Mutations at the interface of a minibinder designed against human BTBD19

The site on human BTB/POZ domain-containing protein 19 (BTBD19) posed a problem of mixed chemistry. An exposed strand edge, nonpolar patches and charged side chains lay close together, and a binder covering them had to compensate for the water stripped from each polar group. A script introduced mutations into an 81-residue minibinder, building each variant on the best design so far, here called the reference. All structures and effects on binding were predicted by computation, and none was measured.

Target sequence: MEPLGLVVHGKAEPFSAALRSLVNNPRYSDVCFVVGQERQEVFAHRCLLACRCNFFQRLLGTEPGPGVPSPVVLSTVPTEAFLAVLEFLYTNSVKLYRHSVLEVLTAAVEYGLEELRELCLQFVVKVLDVDLVCEALQVAVTFGLGQLQERCVAFIEAHSQEALRTRGFLELSAAALLPLLRSDKLCVDEAELVRAARSWARVGAAVLERPVAEVAAPVVKELRLALLAPAELSALEEQNRQEPLIPVEQIVEAWKCHALRRGDEARGAPCRRRRGTLPREHHRFLDLSFK

Starting binder: SKIVFIRIWAWRHSPERIIRYAWEEAREYAEEGYEVWIFIFGGDEEELRRIFEALKELLEKAGLKVRIEIKDGTIWIEARE

Predicted complex (target, then binder):
Amino acid sequence: MEPLGLVVHGKAEPFSAALRSLVNNPRYSDVCFVVGQERQEVFAHRCLLACRCNFFQRLLGTEPGPGVPSPVVLSTVPTEAFLAVLEFLYTNSVKLYRHSVLEVLTAAVEYGLEELRELCLQFVVKVLDVDLVCEALQVAVTFGLGQLQERCVAFIEAHSQEALRTRGFLELSAAALLPLLRSDKLCVDEAELVRAARSWARVGAAVLERPVAEVAAPVVKELRLALLAPAELSALEEQNRQEPLIPVEQIVEAWKCHALRRGDEARGAPCRRRRGTLPREHHRFLDLSFK
Amino acid sequence: SKIVFIRIWAWRHSPERIIRYAWEEAREYAEEGYEVWIFIFGGDEEELRRIFEALKELLEKAGLKVRIEIKDGTIWIEARE
Repeated sequence: MEPLGLVVHGKAEPFSAALRSLVNNPRYSDVCFVVGQERQEVFAHRCLLACRCNFFQRLLGTEPGPGVPSPVVLSTVPTEAFLAVLEFLYTNSVKLYRHSVLEVLTAAVEYGLEELRELCLQFVVKVLDVDLVCEALQVAVTFGLGQLQERCVAFIEAHSQEALRTRGFLELSAAALLPLLRSDKLCVDEAELVRAARSWARVGAAVLERPVAEVAAPVVKELRLALLAPAELSALEEQNRQEPLIPVEQIVEAWKCHALRRGDEARGAPCRRRRGTLPREHHRFLDLSFK
Repeated sequence: SKIVFIRIWAWRHSPERIIRYAWEEAREYAEEGYEVWIFIFGGDEEELRRIFEALKELLEKAGLKVRIEIKDGTIWIEARE
């Protein structure tokens, strides 16, 4: 029989405080990071980084040479977010803030820090608001964070008109916008949604240096044009002539739905009114459910 | 050795702009003795593949030792002299 032993523990707070005192401390440091646009120097300790993070283990696998530590430049991460990562690596704890948590989350994904990633995700959900939600959605889609994506979509569904008016909405990728446009729960009148989509596509066209129609192509089929009033659809045709957004075939299918008064029989185009929107007079021809 | 990390959000830029920016930054830093790590996130799979092939060719023509991968919608580049 093996002798019995007991694991005993010292006080956690003094241990954590001692390690926290080494964050960005040149004492005993053997690596220097140059961080952010201001190129701020951040001192770190190779042994702590490598034992806590496989990314840094791979990066710092060779022994430091004699003399001054070689710099590692991190030009695109904010210093505050990088210091948060270091604090977590050194002490297994970190204080998170709404203004920086998405950058800390991004760094956690880049460095392969699964636990920090999950802690950041939990925090983002807690502090989610109208002004953050679209940027959070974009991060979730970019990194395949399905649970965060679902929470962001649900939040936008509950605050639809407010969310669509944010700068974060205009800056979404097509991949991030698609889940919103596919949602029956997006509480926005379809005419307003078409206007939001055009605004979104104009911003994307300027950023991507591509025509509005090219930027919009991945998402425009999700617009439910049969829900537009005939006057609105006519105005869309004129706008489309001047600044193409939507293929003419999609507009023709919407007119066909109106003309036949059987939208669901006009080749499978979505005719369902989005839940929570008020019915309009022209919807009665589409045999739609009304609330 | 010196290391520089560059992060690019692919969906915010045209493929041509991404290729130009990543090429110029990698070459300039590599000439200063840096090992260059570039992460390009997101974007359409076909566009990422085009960016990948173009950057691999350009960096290798510059005489840089390059390791480049595509994984999970991300291009990972390591380049050095």

In the starting model, the binder's first strand paired with the target's strand edge, with backbone hydrogen bonds from I3 and F5 to target V73. Further along, binder R7 formed salt bridges with target E103 and E110, W9 rested on target T106, T142 and F143, and W11 met target Q138 and S173. The binder's second strand presented three aromatic residues, W37, F39 and F41.

(1) A10→L + F41→Y + D44→T was predicted to boost binding greatly and became the reference. Binder F41 had lain against target E110 and F143. Tyrosine kept both contacts and added a hydrogen bond to E110, whereas positions 10 and 44 had no stable contact before or after. The hydroxyl was the likeliest source of the gain, since it gave the carboxylate a partner while leaving the ring in place, but the three mutations were not tested separately.

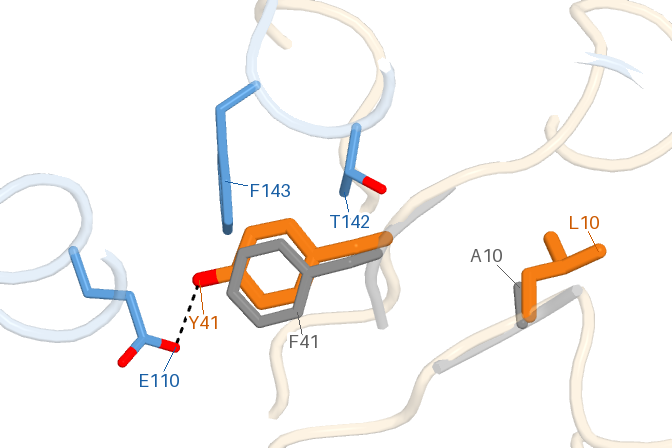
F41→Y and A10→L with target E110, T142 and F143, showing old side chains in gray, new ones in orange and target residues in blue. Throughout, dashed lines are the polar contacts of just the one model drawn; the text counts only contacts that most of the models share.

(2) With I3→M + V4→F + F5→T + W11→L, the design was far less likely to bind, by the model, and the reference was kept. Binder I3, V4 and F5 had formed the paired strand, with F5 against target F55 and L74, while W11 had covered target Q138, T142 and S173. The variant could not be placed reliably on the target, so its contacts were unknown. Removing aromatic groups from both ends of this segment may have cost it its anchorage, although no single mutation could be blamed.

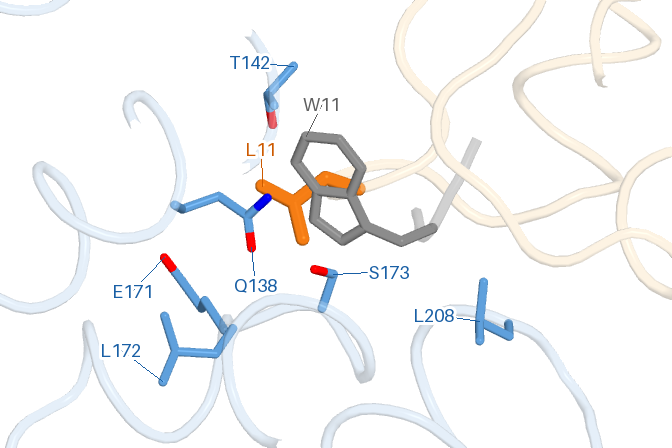
W11→L with target Q138, T142, S173 and neighboring residues.

(3) W9→F + L10→A + E45→L left predicted binding about the same and was not adopted. Where the binder's indole had rested on target T106, T142 and F143, the smaller phenyl ring only grazed T106 and F143. Binder A10 brushed target L208, and position 45 still had no lasting contact. Either the fuller contact of tryptophan was dispensable, or other changes offset its loss.

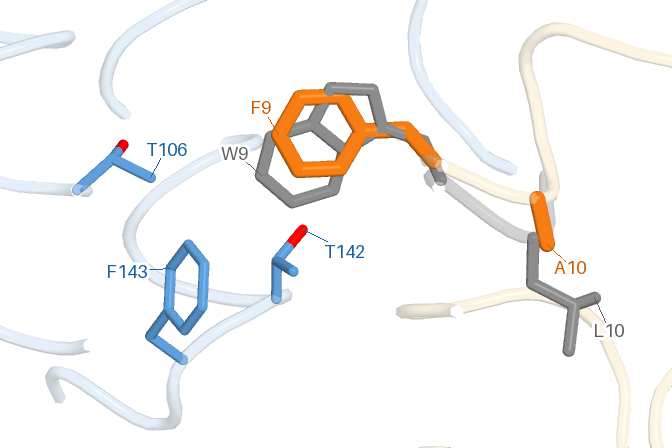
W9→F and L10→A with target T106, T142 and F143.

(4) The variant R7→M + L10→A + F39→R was predicted to bind much more weakly and was discarded. Binder M7 remained against target T76 but could not reproduce the salt bridges of R7 to target E103 and E110. Binder R39 formed its own bridge to E110, and A10 lightly touched target L208. A plausible reading was that the two glutamates needed a positive charge able to reach both, which R39 did not supply, though the mutation at position 7 was not isolated.

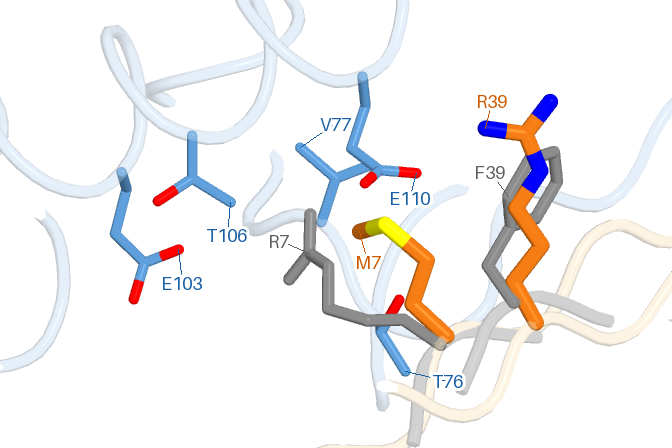
R7→M and F39→R with target T76, E103, T106 and E110.

(5) S1→M + I3→V + L10→A + W37→Y was predicted to bind more tightly, and all four mutations passed into the new reference. Binder V3 kept the contact with target L59 and paired its backbone with P71 as well as V73. Binder M1 and A10 made only glancing contacts. W37 had lain on target F55 and L59, whereas Y37 had no persistent partner. The gain thus came despite the loss of an aromatic contact, perhaps because the first strand sat better; binder R7 also regained a backbone hydrogen bond to target T76.

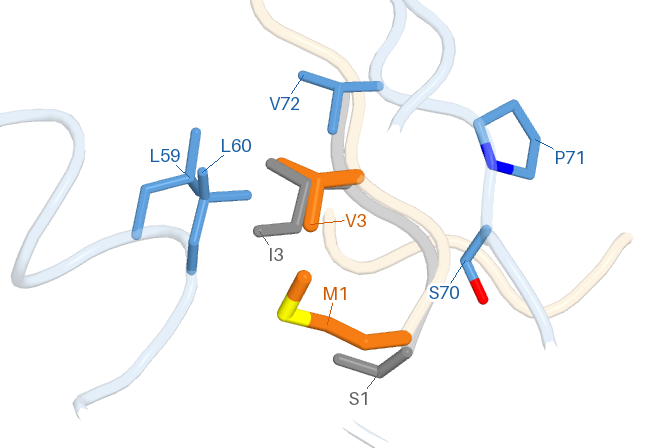
I3→V and S1→M with target L59, S70, P71 and V72.

(6) W11→H alone made no appreciable difference to predicted binding, so the reference retained tryptophan. Histidine preserved the contacts with target Q138 and S173 but lost T142, which binder W9 picked up. A smaller, more polar ring appeared sufficient for this largely polar patch.

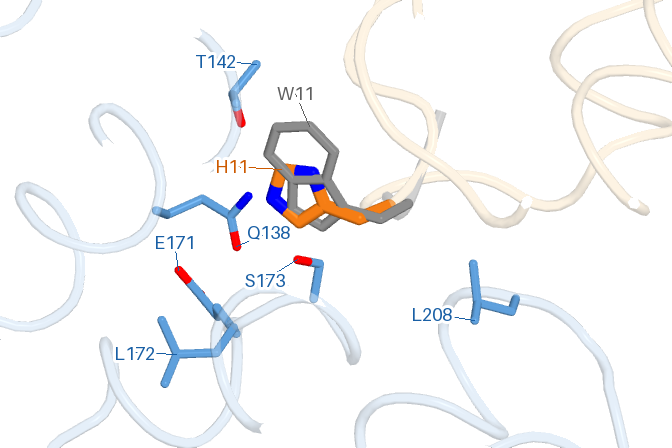
W11→H with target Q138, T142, S173 and neighboring residues.

(7) After M1→S + E25→Q, the design was about as likely to bind, by the model, and neither mutation was kept. Binder M1 had skimmed target S70 and P71, S1 skimmed only S70, and position 25 held no contact in either form. Elsewhere, a salt bridge from binder E16 to target R210 appeared as one from binder R17 to target E209 disappeared. Both mutated positions seemed peripheral.

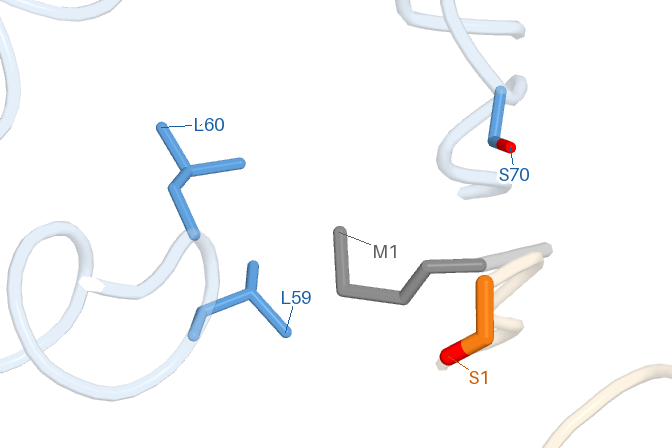
M1→S with target L59, L60 and S70.

(8) V3→F was predicted to be roughly neutral for binding, and the reference stood. Phenylalanine maintained the backbone bonds to target P71 and V73 and the contact with L59, and it also reached V72. The extra bulk brought no evident benefit, suggesting that a small nonpolar side chain already met the needs of this position.

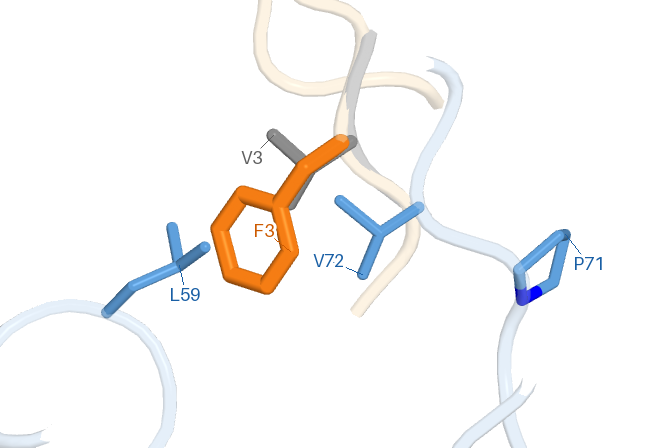
V3→F with target L59, P71 and V72.

(9) The reversion Y37→W was predicted to diminish binding and was rejected. Unlike tyrosine, tryptophan lay against target F55, R58 and L59. Binder F5, however, lost its contacts with target L59 and V72 and a backbone hydrogen bond to S75, while gaining a contact with E110. The indole may have competed with F5 for the same nonpolar patch. This single mutation showed that the model preferred tyrosine in this background, even though tryptophan touched more of the target.

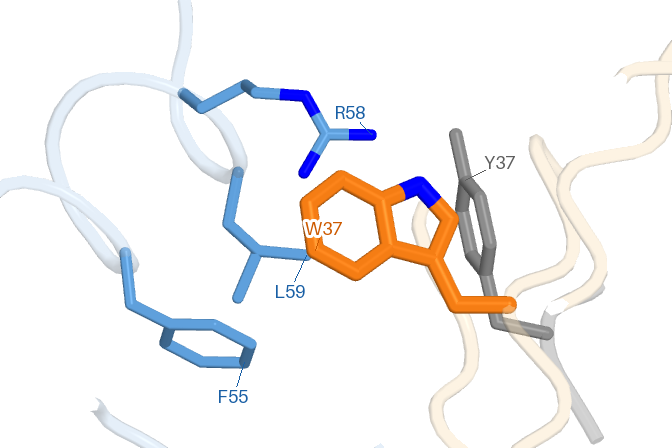
Y37→W with target F55, R58 and L59.

(10) R20→A + F39→R + T44→S made the design slightly more likely to bind, by the model, and it became the reference. Binder F39 had made no stable contact in the preceding reference, and R39 only brushed target F55 and E110. Positions 20 and 44 remained without partners, while binder W9 gained target T142. A positive charge near E110 may have helped, but the contacts did not clearly explain this small gain. The result also made R39 a less likely cause of the decline in variant 4.

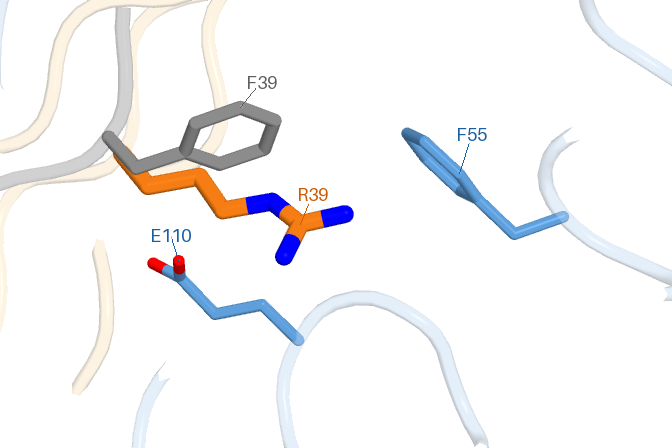
F39→R with target F55 and E110.

(11) For V3→I + V36→I, predicted binding was essentially unchanged, and the reference was retained. Binder I3 reproduced valine's contacts with target L59 and V72 and its backbone bonds to P71 and V73. Neither residue at position 36 engaged the target. As in variant 8, a larger side chain at position 3 offered no apparent advantage.

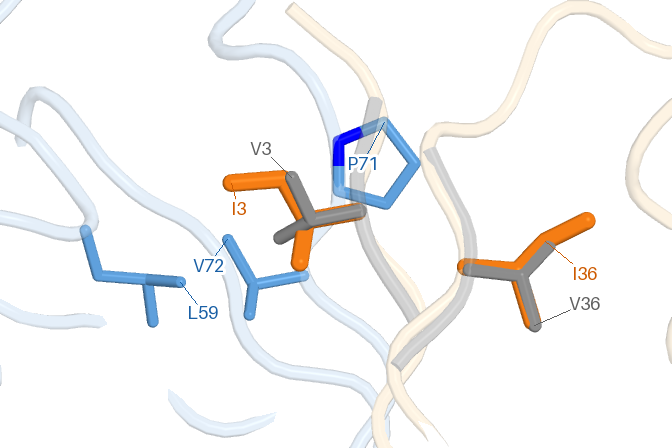
V3→I and V36→I with target L59, P71 and V72.

(12) V3→I + R12→K + Y37→W was predicted to bind about as tightly as the reference and was not carried forward. Binder I3 kept target L59 and V73 but lost P71 and V72. K12 grazed only target V207, where arginine had also grazed L208. W37 again occupied target F55, R58 and L59, and binder F5 again lost L59 and V72. A new salt bridge from binder E78 to target R58 may have compensated, although binder R67 also brought a like charge close to R58.

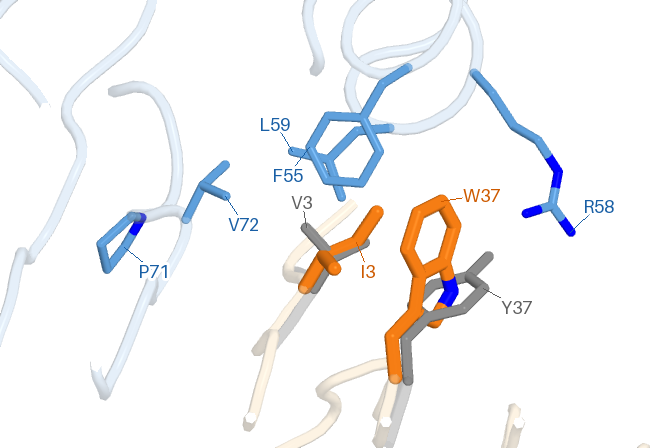
V3→I and Y37→W with target F55, R58, L59, P71 and V72.

(13) R12→K + Y37→W likewise had little effect on predicted binding and left the reference in place. Binder K12 and W37 made the same contacts as in variant 12, with the same losses at F5 and the same bridge from E78 to target R58. Because the two variants differed only at position 3, valine and isoleucine appeared interchangeable there.

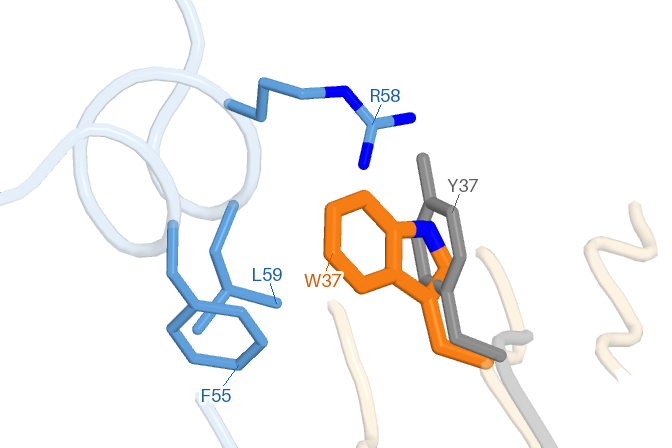
Y37→W with target F55, R58 and L59.

(14) With Y37→W + I68→V, the variant was predicted to bind more weakly and was set aside. Binder position 68 had no stable contact before or after. W37 returned to target F55, R58 and L59, and binder F5 now lost target F55 as well as L59 and V72. All four returns to tryptophan therefore disturbed F5, and none improved the prediction. The two neutral cases shared K12 and the E78 salt bridge, but the faint contact of K12 did not explain the difference.

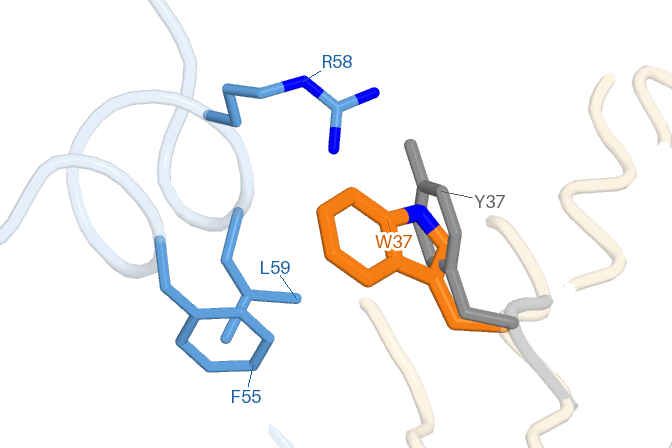
Y37→W with target F55, R58 and L59.

The best design overall was variant 10, which was far more likely to bind than the starting design, by the model, and had a confidently predicted interface. Its net mutations were S1→M + I3→V + R20→A + W37→Y + F39→R + F41→Y + D44→S.

Final binder: MKVVFIRIWAWRHSPERIIAYAWEEAREYAEEGYEVYIRIYGGSEEELRRIFEALKELLEKAGLKVRIEIKDGTIWIEARE

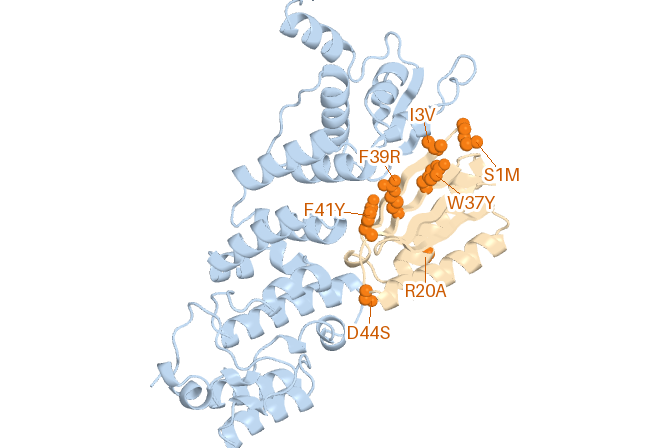
The final complex, with the target in pale blue, the binder in pale orange and side chains that differ from the start as orange spheres.

Taken together, the predictions favored a binder strand paired with the target backbone at P71, V73 and S75. It carried a nonpolar residue at position 3, where valine sufficed, and phenylalanine at position 5 against target F55, L59, V72 and L74. At the acidic patch, they favored binder R7 bridging target E103 and E110, and binder Y41 offering a hydroxyl to E110 and a ring to F143. The preferences at positions 5, 7 and 41 were inferred from combined mutations. Aromatic residues at binder positions 9 and 11 covered the surface around target T142, with smaller rings tolerated, and binder E16 and R17 complemented target R210 and E209. The predictions argued against removing the charge at position 7, against replacing the paired strand's side chains and the ring at position 11 together, and against tryptophan at position 37, whose added contacts repeatedly came at the expense of F5.